Client: A tyrosine sits almost at the end of my target's chain, in a loop beside the binding site. The target is the bacterial UPF0102 protein DSY50_07810, or possibly one domain of it.

Target sequence: MLSFTRTLKHDFSGSTVKAGKTGEDLAVQYLLKKKCVILQRNYRRRSGEIDIVVKDGLDLVFVEVKTRRSHSFGTPFEAVSLKKQRQISKVALVYLTEHNFHDQPIRFDVIAISVEGKKAHVELLKNAFEYCG

Starting minibinder: MDELLREMERVARELRRAGRRHGQKMRATIMLGLVELIVENGKNPGEPIEKFREYLERVLREARSEEIKELIRELLRLLEEFRREWERRRRQ

A model of the two together, with the target as the first chain:
Amino acid sequence: MLSFTRTLKHDFSGSTVKAGKTGEDLAVQYLLKKKCVILQRNYRRRSGEIDIVVKDGLDLVFVEVKTRRSHSFGTPFEAVSLKKQRQISKVALVYLTEHNFHDQPIRFDVIAISVEGKKAHVELLKNAFEYCG
Amino acid sequence: MDELLREMERVARELRRAGRRHGQKMRATIMLGLVELIVENGKNPGEPIEKFREYLERVLREARSEEIKELIRELLRLLEEFRREWERRRRQ
């Protein structure tokens, strides 16, 4: 009993989901636990926003965070719409030019977070979509 | 210049499709996007052009099919034409 409870808390750096905390905070904790380096949060430009930018080994990763609460636990998250993929792709290009990344391996990931009560399930969808130019 | 960019875009998209068919992920469309963005902002695209060329040459050596190799060679030819045209217009 006690070990199970401690295991659940440690998946999120030992924290329960707090009222007012965003899925983005949970996603950052997940990425840090996976040894990613957080480069930017809430990167905003006229063309749109990227929720999180990280380094994962040699890859520069642009992360979209999707959060839902309720009875939807266990059902698939909707795919990122084509419109959103284009928006994220355009903002990613701006990020690359501003940081002079010309031949950088890049990836677009989705972190899906399902919250039910005080528990959260975090799922990484690696390579969720390709650059959409 | 616009015609060259449109042609490069077409070939880069064909290369991405061919890469998927042969299990090779291609980054040509995003690297072309970087060149286009820099040019649209009135900046010198020389460095991103060189990085794009280096990428294409690397992928050419690693290519699994003749279809992919042909598309890469075409894109390299177009990229060099683009570089020369950009340099010519800048000197005027």
């Amino acid at each position: 009993m006690l070990s199970f409870t401690r295991t659940l808390k440690h998946d999120f750096s030992g924290s329960t989901v707090k009222a007012g905390k965003t899925g983005e905070d949970l996603a950052v904790q997940y990425l840090l636990k996976k040894k990613c380096v957080i480069l930017q949060r809430n990167y905003r430009r006229r063309s749109g926003e990227i929720d999180i930018v990280v380094k994962d080994g040699l890859d520069l990763v642009f992360v979209e965070v999707k959060t839902r609460r309720s009875h939807s636990f266990g059902t698939p998250f909707e795919a990122v719409s084509l419109k959103k993929q284009r928006q994220i792709s355009k903002v990613a290009l701006v990020y690359l030019t501003e940081h002079n990344f010309h031949d950088q391996p890049i990836r677009f990931d989705v972190i899906a977070i399902s919250v039910e009560g005080k528990k959260a399930h975090v799922e990484l969808l690696k390579n969720a979509f390709e650059y959409c130019g | 210049m616009d015609e060259l960019l449109r042609e490069m875009e077409r070939v880069a998209r064909e290369l991405r499709r061919a890469g998927r068919r042969h299990g090779q992920k291609m980054r040509a469309t995003i690297m072309l996007g970087l060149v286009e963005l820099i040019v649209e902002n009135g900046k010198n695209p020389g460095e991103p052009i060189e990085k794009f060329r280096e990428y294409l040459e690397r992928v050419l050596r690693e290519a699994r099919s003749e279809e992919i190799k042909e598309l890469i060679r075409e894109l390299l030819r177009l990229l060099e034409e683009f570089r020369r045209e950009w340099e010519r217009r800048r000197r005027q």

How does the binder meet it?

Consultant: That tyrosine is the target's Tyr131. The binder's second helix lies against it and against a hydrophobic patch of Leu93, Val94, Leu96 and Ile106, while binder arginines reach the target's Asp103 and Glu130. All structures and binding effects here are computed, with no experimental measurement behind them.

Client: What does changing the binder's isoleucine 30 to valine do, in that second helix?

Consultant: It is predicted to be severely damaging. Valine is one carbon shorter, yet it rests against the target's Ile106 and Tyr131 just as isoleucine does, so the contacts don't explain the drop. The starting design remains the running best.

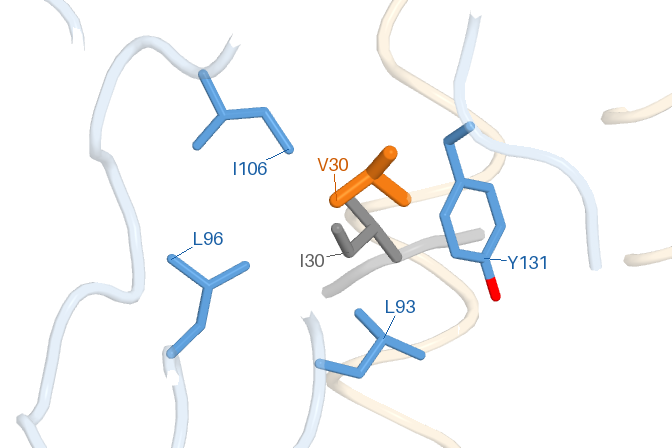
Isoleucine 30 to valine, with the old side chain in gray, the new one in orange, and target residues Leu93, Leu96, Ile106 and Tyr131 in blue. Throughout, dashed lines are the polar contacts of just the one model drawn; only those that persist from model to model count as bonds in the text.

Client: And lysine 25 to glutamine, in the loop before that helix?

Consultant: The mutation is predicted to be tolerated, without improving on the running best. Lysine's hydrogen bond to the target's Asn127 disappears, and glutamine only grazes Ile106, which suggests that the bond contributes little.

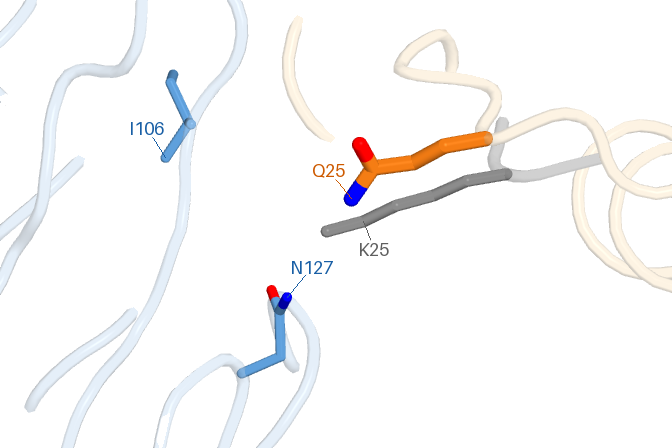
Lysine 25 to glutamine, with the target's Ile106 and Asn127.

Client: What about proline 48 to serine, in the binder's third helix?

Consultant: This mutant is far less likely to bind, by the model. Proline only brushes the target's His102, yet with serine there is no reliable placement of the binder. The rigid ring may help shape the start of this helix.

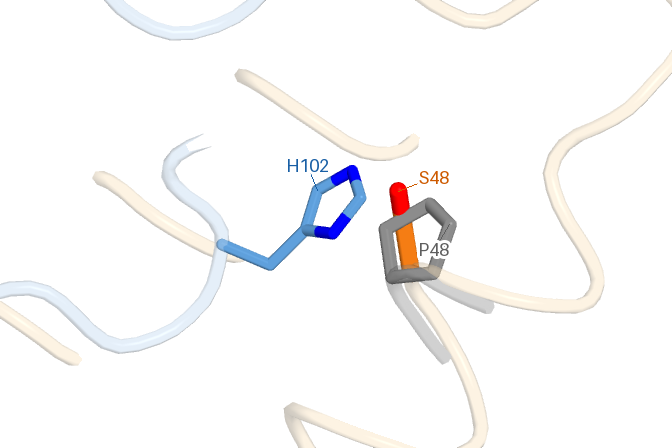
Proline 48 to serine, overlaid on the earlier pose, with the target's His102.

Client: Next door, glutamate 47 to proline?

Consultant: It underperforms badly in silico. Glutamate lies against the target's His102, and the mutant has no dependable docked position. Proline removes that long side chain and restricts the backbone, and either could be responsible.

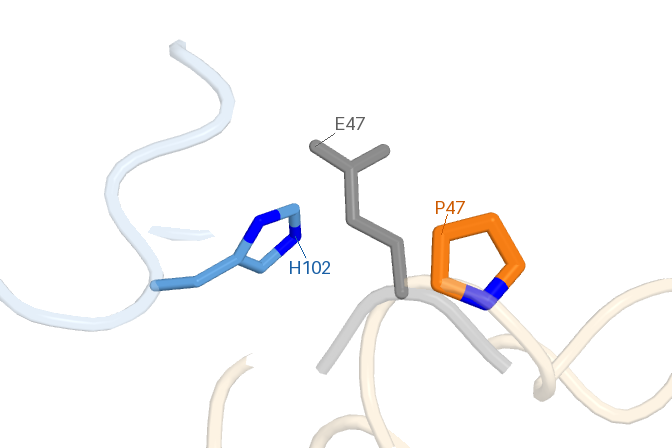
Glutamate 47 to proline, overlaid on the earlier pose, with the target's His102.

Client: How does alanine 18 to glutamate fare, in the first helix?

Consultant: It is computed to be strongly unfavorable. Alanine has no lasting contact with the target, but the mutant's binding position becomes uncertain. Possibly the larger, charged side chain upsets the binder's own packing.

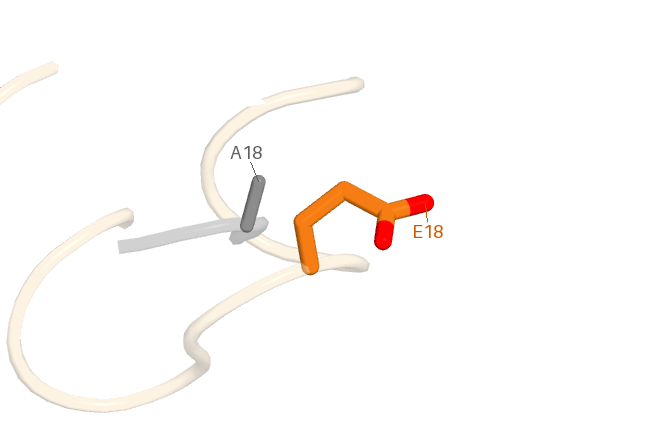
Alanine 18 to glutamate, overlaid on the earlier pose, with no target residue close enough to draw.

Client: Tyrosine 55 to asparagine, in the third helix?

Consultant: The model makes binding much less likely. The binder's tyrosine hardly reaches the target's Asp103, but with asparagine no convincing complex emerges. I suspect the aromatic ring supports neighboring binder side chains.

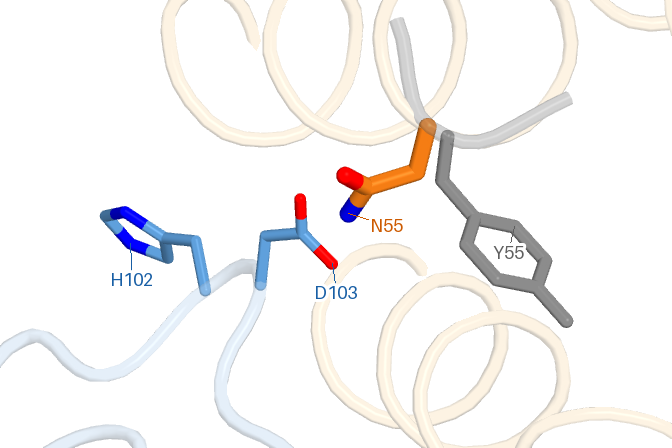
Tyrosine 55 to asparagine, overlaid on the earlier pose, with the target's His102 and Asp103.

Client: What happens with arginine 16 to lysine, in the first helix?

Consultant: That is predicted to be highly damaging. Arginine donates a hydrogen bond to the backbone of the target's Tyr131, and the lysine mutant cannot be placed with confidence. Both are positive, so arginine's longer reach and flat, hydrogen-bonding guanidinium group probably matter.

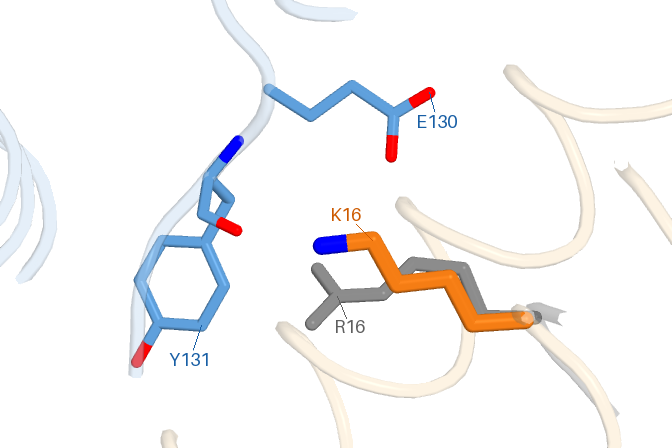
Arginine 16 to lysine, overlaid on the earlier pose, with the target's Glu130 and Tyr131.

Client: And isoleucine 30 to leucine?

Consultant: In silico, it underperforms by a wide margin. Isoleucine nestles against the target's Ile106 and Tyr131, whereas leucine leaves the docking unresolved. The two are the same size but branch at different carbons, so shape seems to count here. The running best is still the starting design.

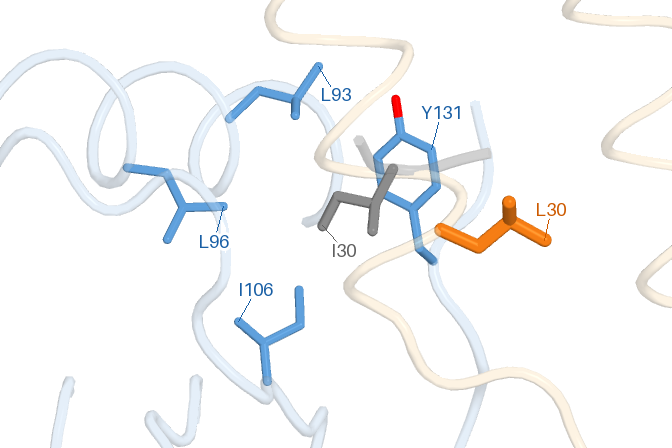
Isoleucine 30 to leucine, overlaid on the earlier pose, with the target's Leu93, Leu96, Ile106 and Tyr131.

Client: What about glutamate 36 to arginine, in the second helix?

Consultant: This mutant outperforms the starting design in silico and becomes the running best. Neither side chain holds a steady contact with the target, and the binder's Arg27 even loses its hydrogen bond to the backbone of the target's Gln104. The charge reversal may act indirectly, but the contacts don't account for the gain.

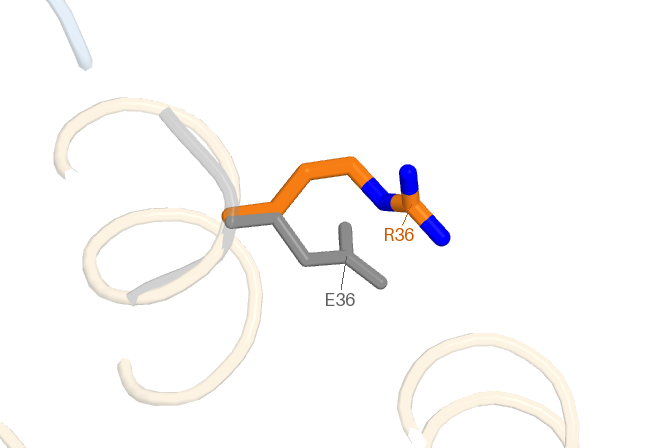
Glutamate 36 to arginine, with no target residue close enough to draw.

Client: With Arg36 in place, what does glutamate 50 to arginine do in the third helix?

Consultant: It is computed to be neutral and is not carried forward. Neither residue engages the target consistently, and adding positive charge does not appear to help everywhere.

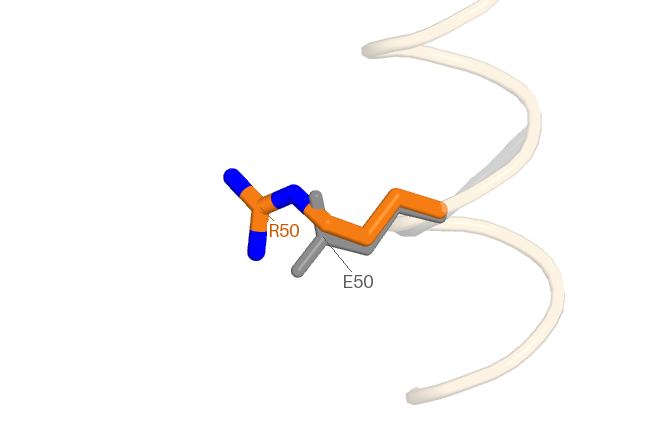
Glutamate 50 to arginine, with no target residue near enough to show.

Client: Glycine 33 to methionine, in the second helix?

Consultant: The mutation is computed to be unfavorable. Glycine skims the target's Leu93 and Tyr131, and methionine presses against both. However, a salt bridge that the running best makes from its Arg16 to the target's Glu130 is lost. The added bulk may nudge the helix out of position.

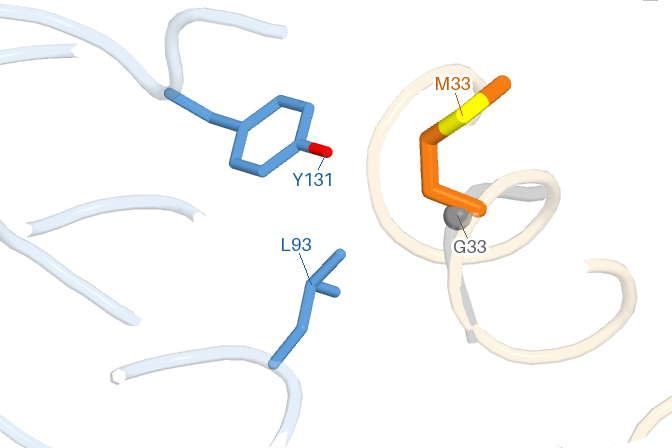
Glycine 33 to methionine, with the target's Leu93 and Tyr131.

Client: How about tyrosine 55 to lysine?

Consultant: This mutant is less likely to bind, by the model. Lysine turns a glancing contact with the target's Asp103 into a salt bridge. Meanwhile the binder's Arg58 loses its own bridge to Asp103, its Met31 leaves that residue, and its Lys51 leaves the target's His102. As with asparagine, removing the ring seems to unsettle its neighbors.

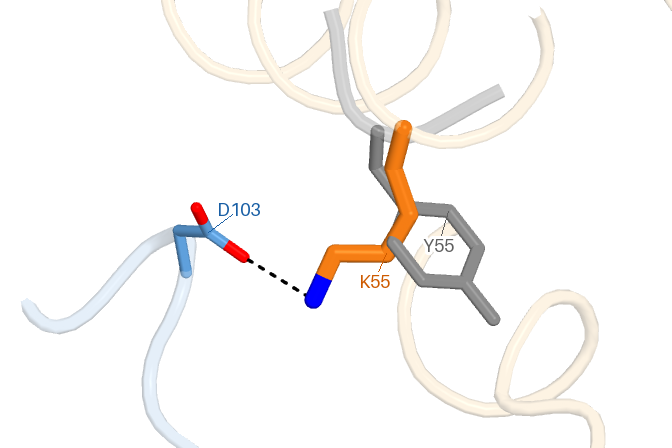
Tyrosine 55 to lysine, with the target's Asp103.

Client: And methionine 31 to lysine, in the second helix?

Consultant: It underperforms the running best in silico. Methionine rests on the target's Asp103, and lysine forms a salt bridge there instead. But the binder's Arg27 gives up both its bridge to Asp103 and its packing against the target's Pro105, and the bridge from Arg16 to Glu130 also goes. The new charge may compete with an existing partner for Asp103.

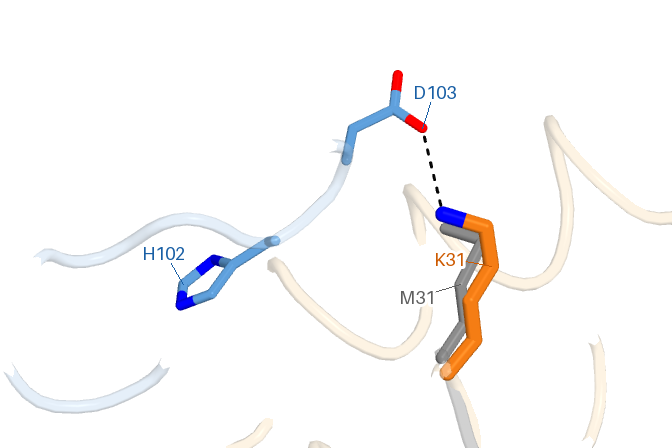
Methionine 31 to lysine, with the target's His102 and Asp103.

Client: What of methionine 31 to serine?

Consultant: The prediction is that it is very damaging. The short serine loses methionine's contact with the target's Asp103 and finds no steady replacement. Taken with lysine, this suggests that the position suits a long, uncharged side chain.

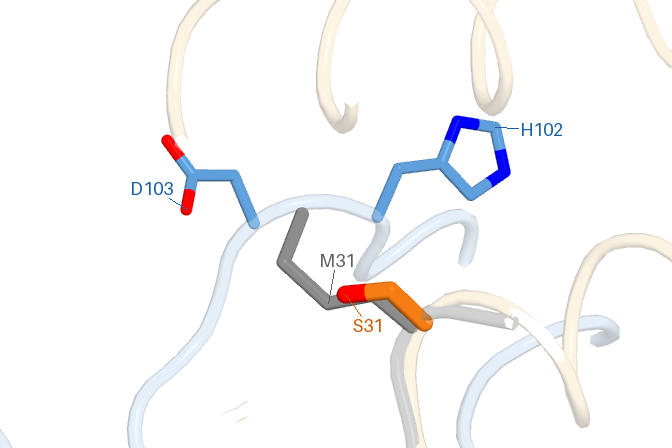
Methionine 31 to serine, with the target's His102 and Asp103.

Client: What does isoleucine 30 to proline do?

Consultant: It is predicted to be advantageous, and the running best now carries both Pro30 and Arg36. In the Arg36 design, isoleucine touches the target's Leu93, Leu96, Ile106 and Tyr131, while proline keeps only Tyr131. The binder's Leu34 also shifts from the target's Leu93 to Thr97. Proline often suits the first turn of a helix, so it may steady the backbone or let the helix seat differently.

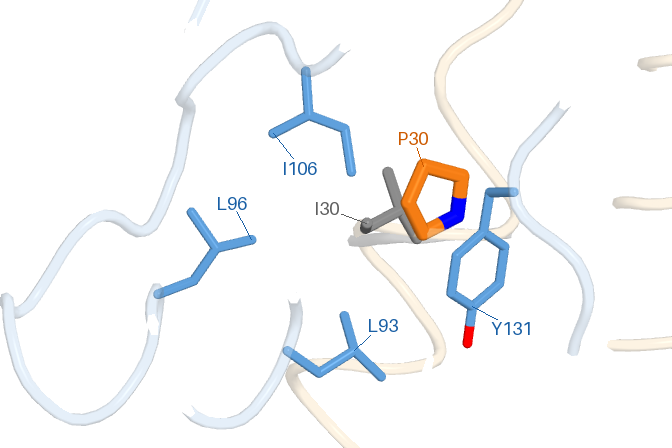
Isoleucine 30 to proline, with the target's Leu93, Leu96, Ile106 and Tyr131.

Client: Leucine 37 to asparagine, further along that helix?

Consultant: By the model, the mutant is less likely to bind. Leucine covers the target's Leu93 and Val94. Asparagine keeps Leu93 and hydrogen-bonds to Thr97, but lets go of Val94. The polar bond apparently does not repay the lost hydrophobic cover.

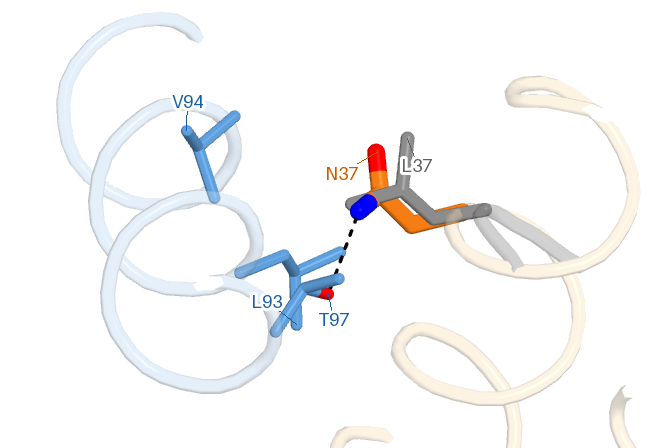
Leucine 37 to asparagine, with the target's Leu93, Val94 and Thr97.

Client: And glycine 33 to isoleucine?

Consultant: That is computed to be very unfavorable. Glycine sits just within reach of the target's Leu93 and Tyr131, and isoleucine yields no trustworthy bound arrangement. Together with methionine, it suggests little room here, especially for a side chain that branches near the backbone.

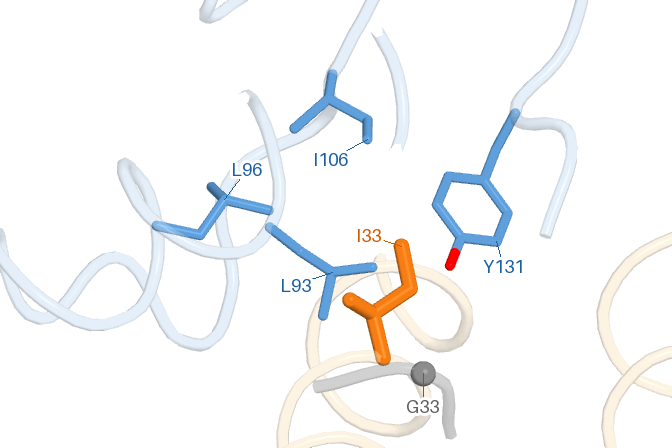
Glycine 33 to isoleucine, overlaid on the earlier pose, with the target's Leu93, Leu96, Ile106 and Tyr131.

Client: What about proline 30 to valine?

Consultant: It is predicted to be tolerated, about level with proline, which stays. Valine keeps the target's Tyr131 and adds Ile106, while the binder's Lys51 loses contact with the target's Asp103. Valine fares far worse in the starting design, which lacks Arg36, so its effect seems to depend on the surrounding sequence. It also shows that proline's ring is not essential to the prediction.

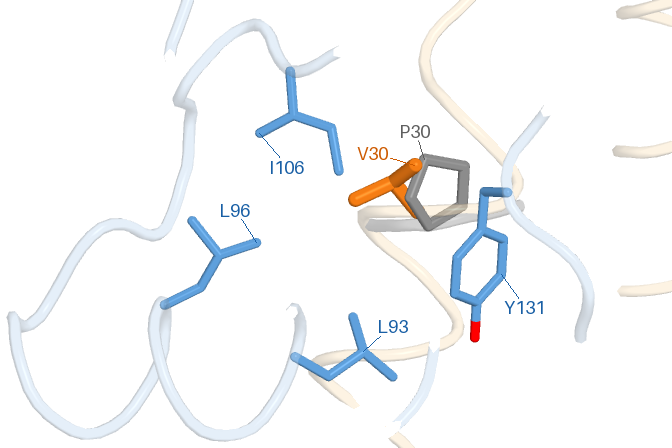
Proline 30 to valine, with the target's Leu93, Leu96, Ile106 and Tyr131.

Client: And glutamate 50 to arginine, now alongside Pro30?

Consultant: It is again computed to be neutral. Neither side chain settles against the target, and the running best keeps its glutamate.

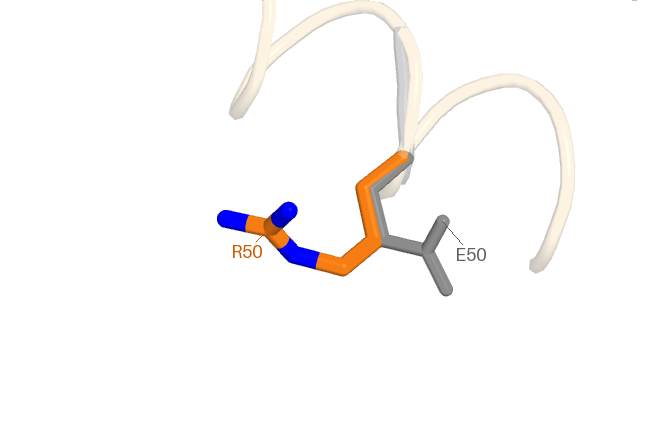
Glutamate 50 to arginine in the Pro30 design, with no target residue close enough to draw.

Client: Which design comes out best overall?

Consultant: The one combining glutamate 36 to arginine with isoleucine 30 to proline. It far outperforms the starting design in silico, and its interface is modelled with confidence.

Final sequence: MDELLREMERVARELRRAGRRHGQKMRATPMLGLVRLIVENGKNPGEPIEKFREYLERVLREARSEEIKELIRELLRLLEEFRREWERRRRQ

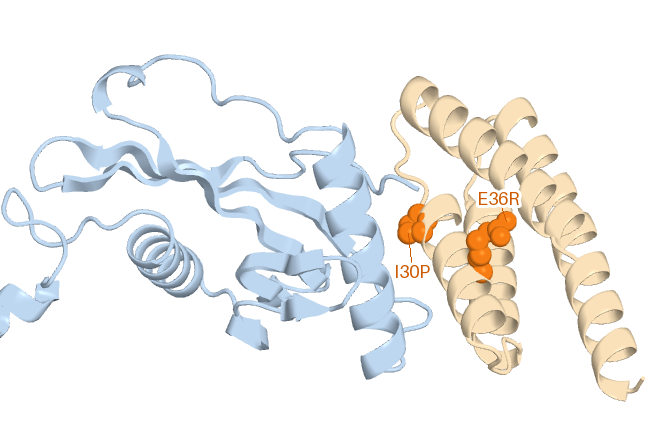
The whole final complex, with the target in pale blue, the binder in pale orange, and side chains that differ from the start as orange spheres.

Client: So what does this target want from a binder?

Consultant: The predictions favor a closely fitting helix with arginines on either side. Against the target's Tyr131, the binder places Thr29 and a compact residue at 30, proline or, with Arg36 present, valine, followed by glycine at 33. Hydrophobic side chains suit the target's helix, with Leu34 on Leu96 and Thr97, and Leu37 on Leu93 and Val94.

The binder's Arg16 and Arg20 pair with the target's Glu130, and Arg16 also bonds to the Tyr131 backbone. Its Arg27 and Arg58 pair with the target's Asp103, with the uncharged Met31 alongside, while its Glu47, Pro48 and Lys51 surround the target's His102. The model also prefers Ala18, Arg36 and Tyr55 in the binder, although they make little or no direct contact.

The predictions argue against bulk at binder position 33, leucine at 30, a small polar residue at 31 or 37, lysine at 16, and the mutations tried at 47 and 48. They also disfavor extra lysines facing Asp103, where a new salt bridge comes at the cost of contacts already in place.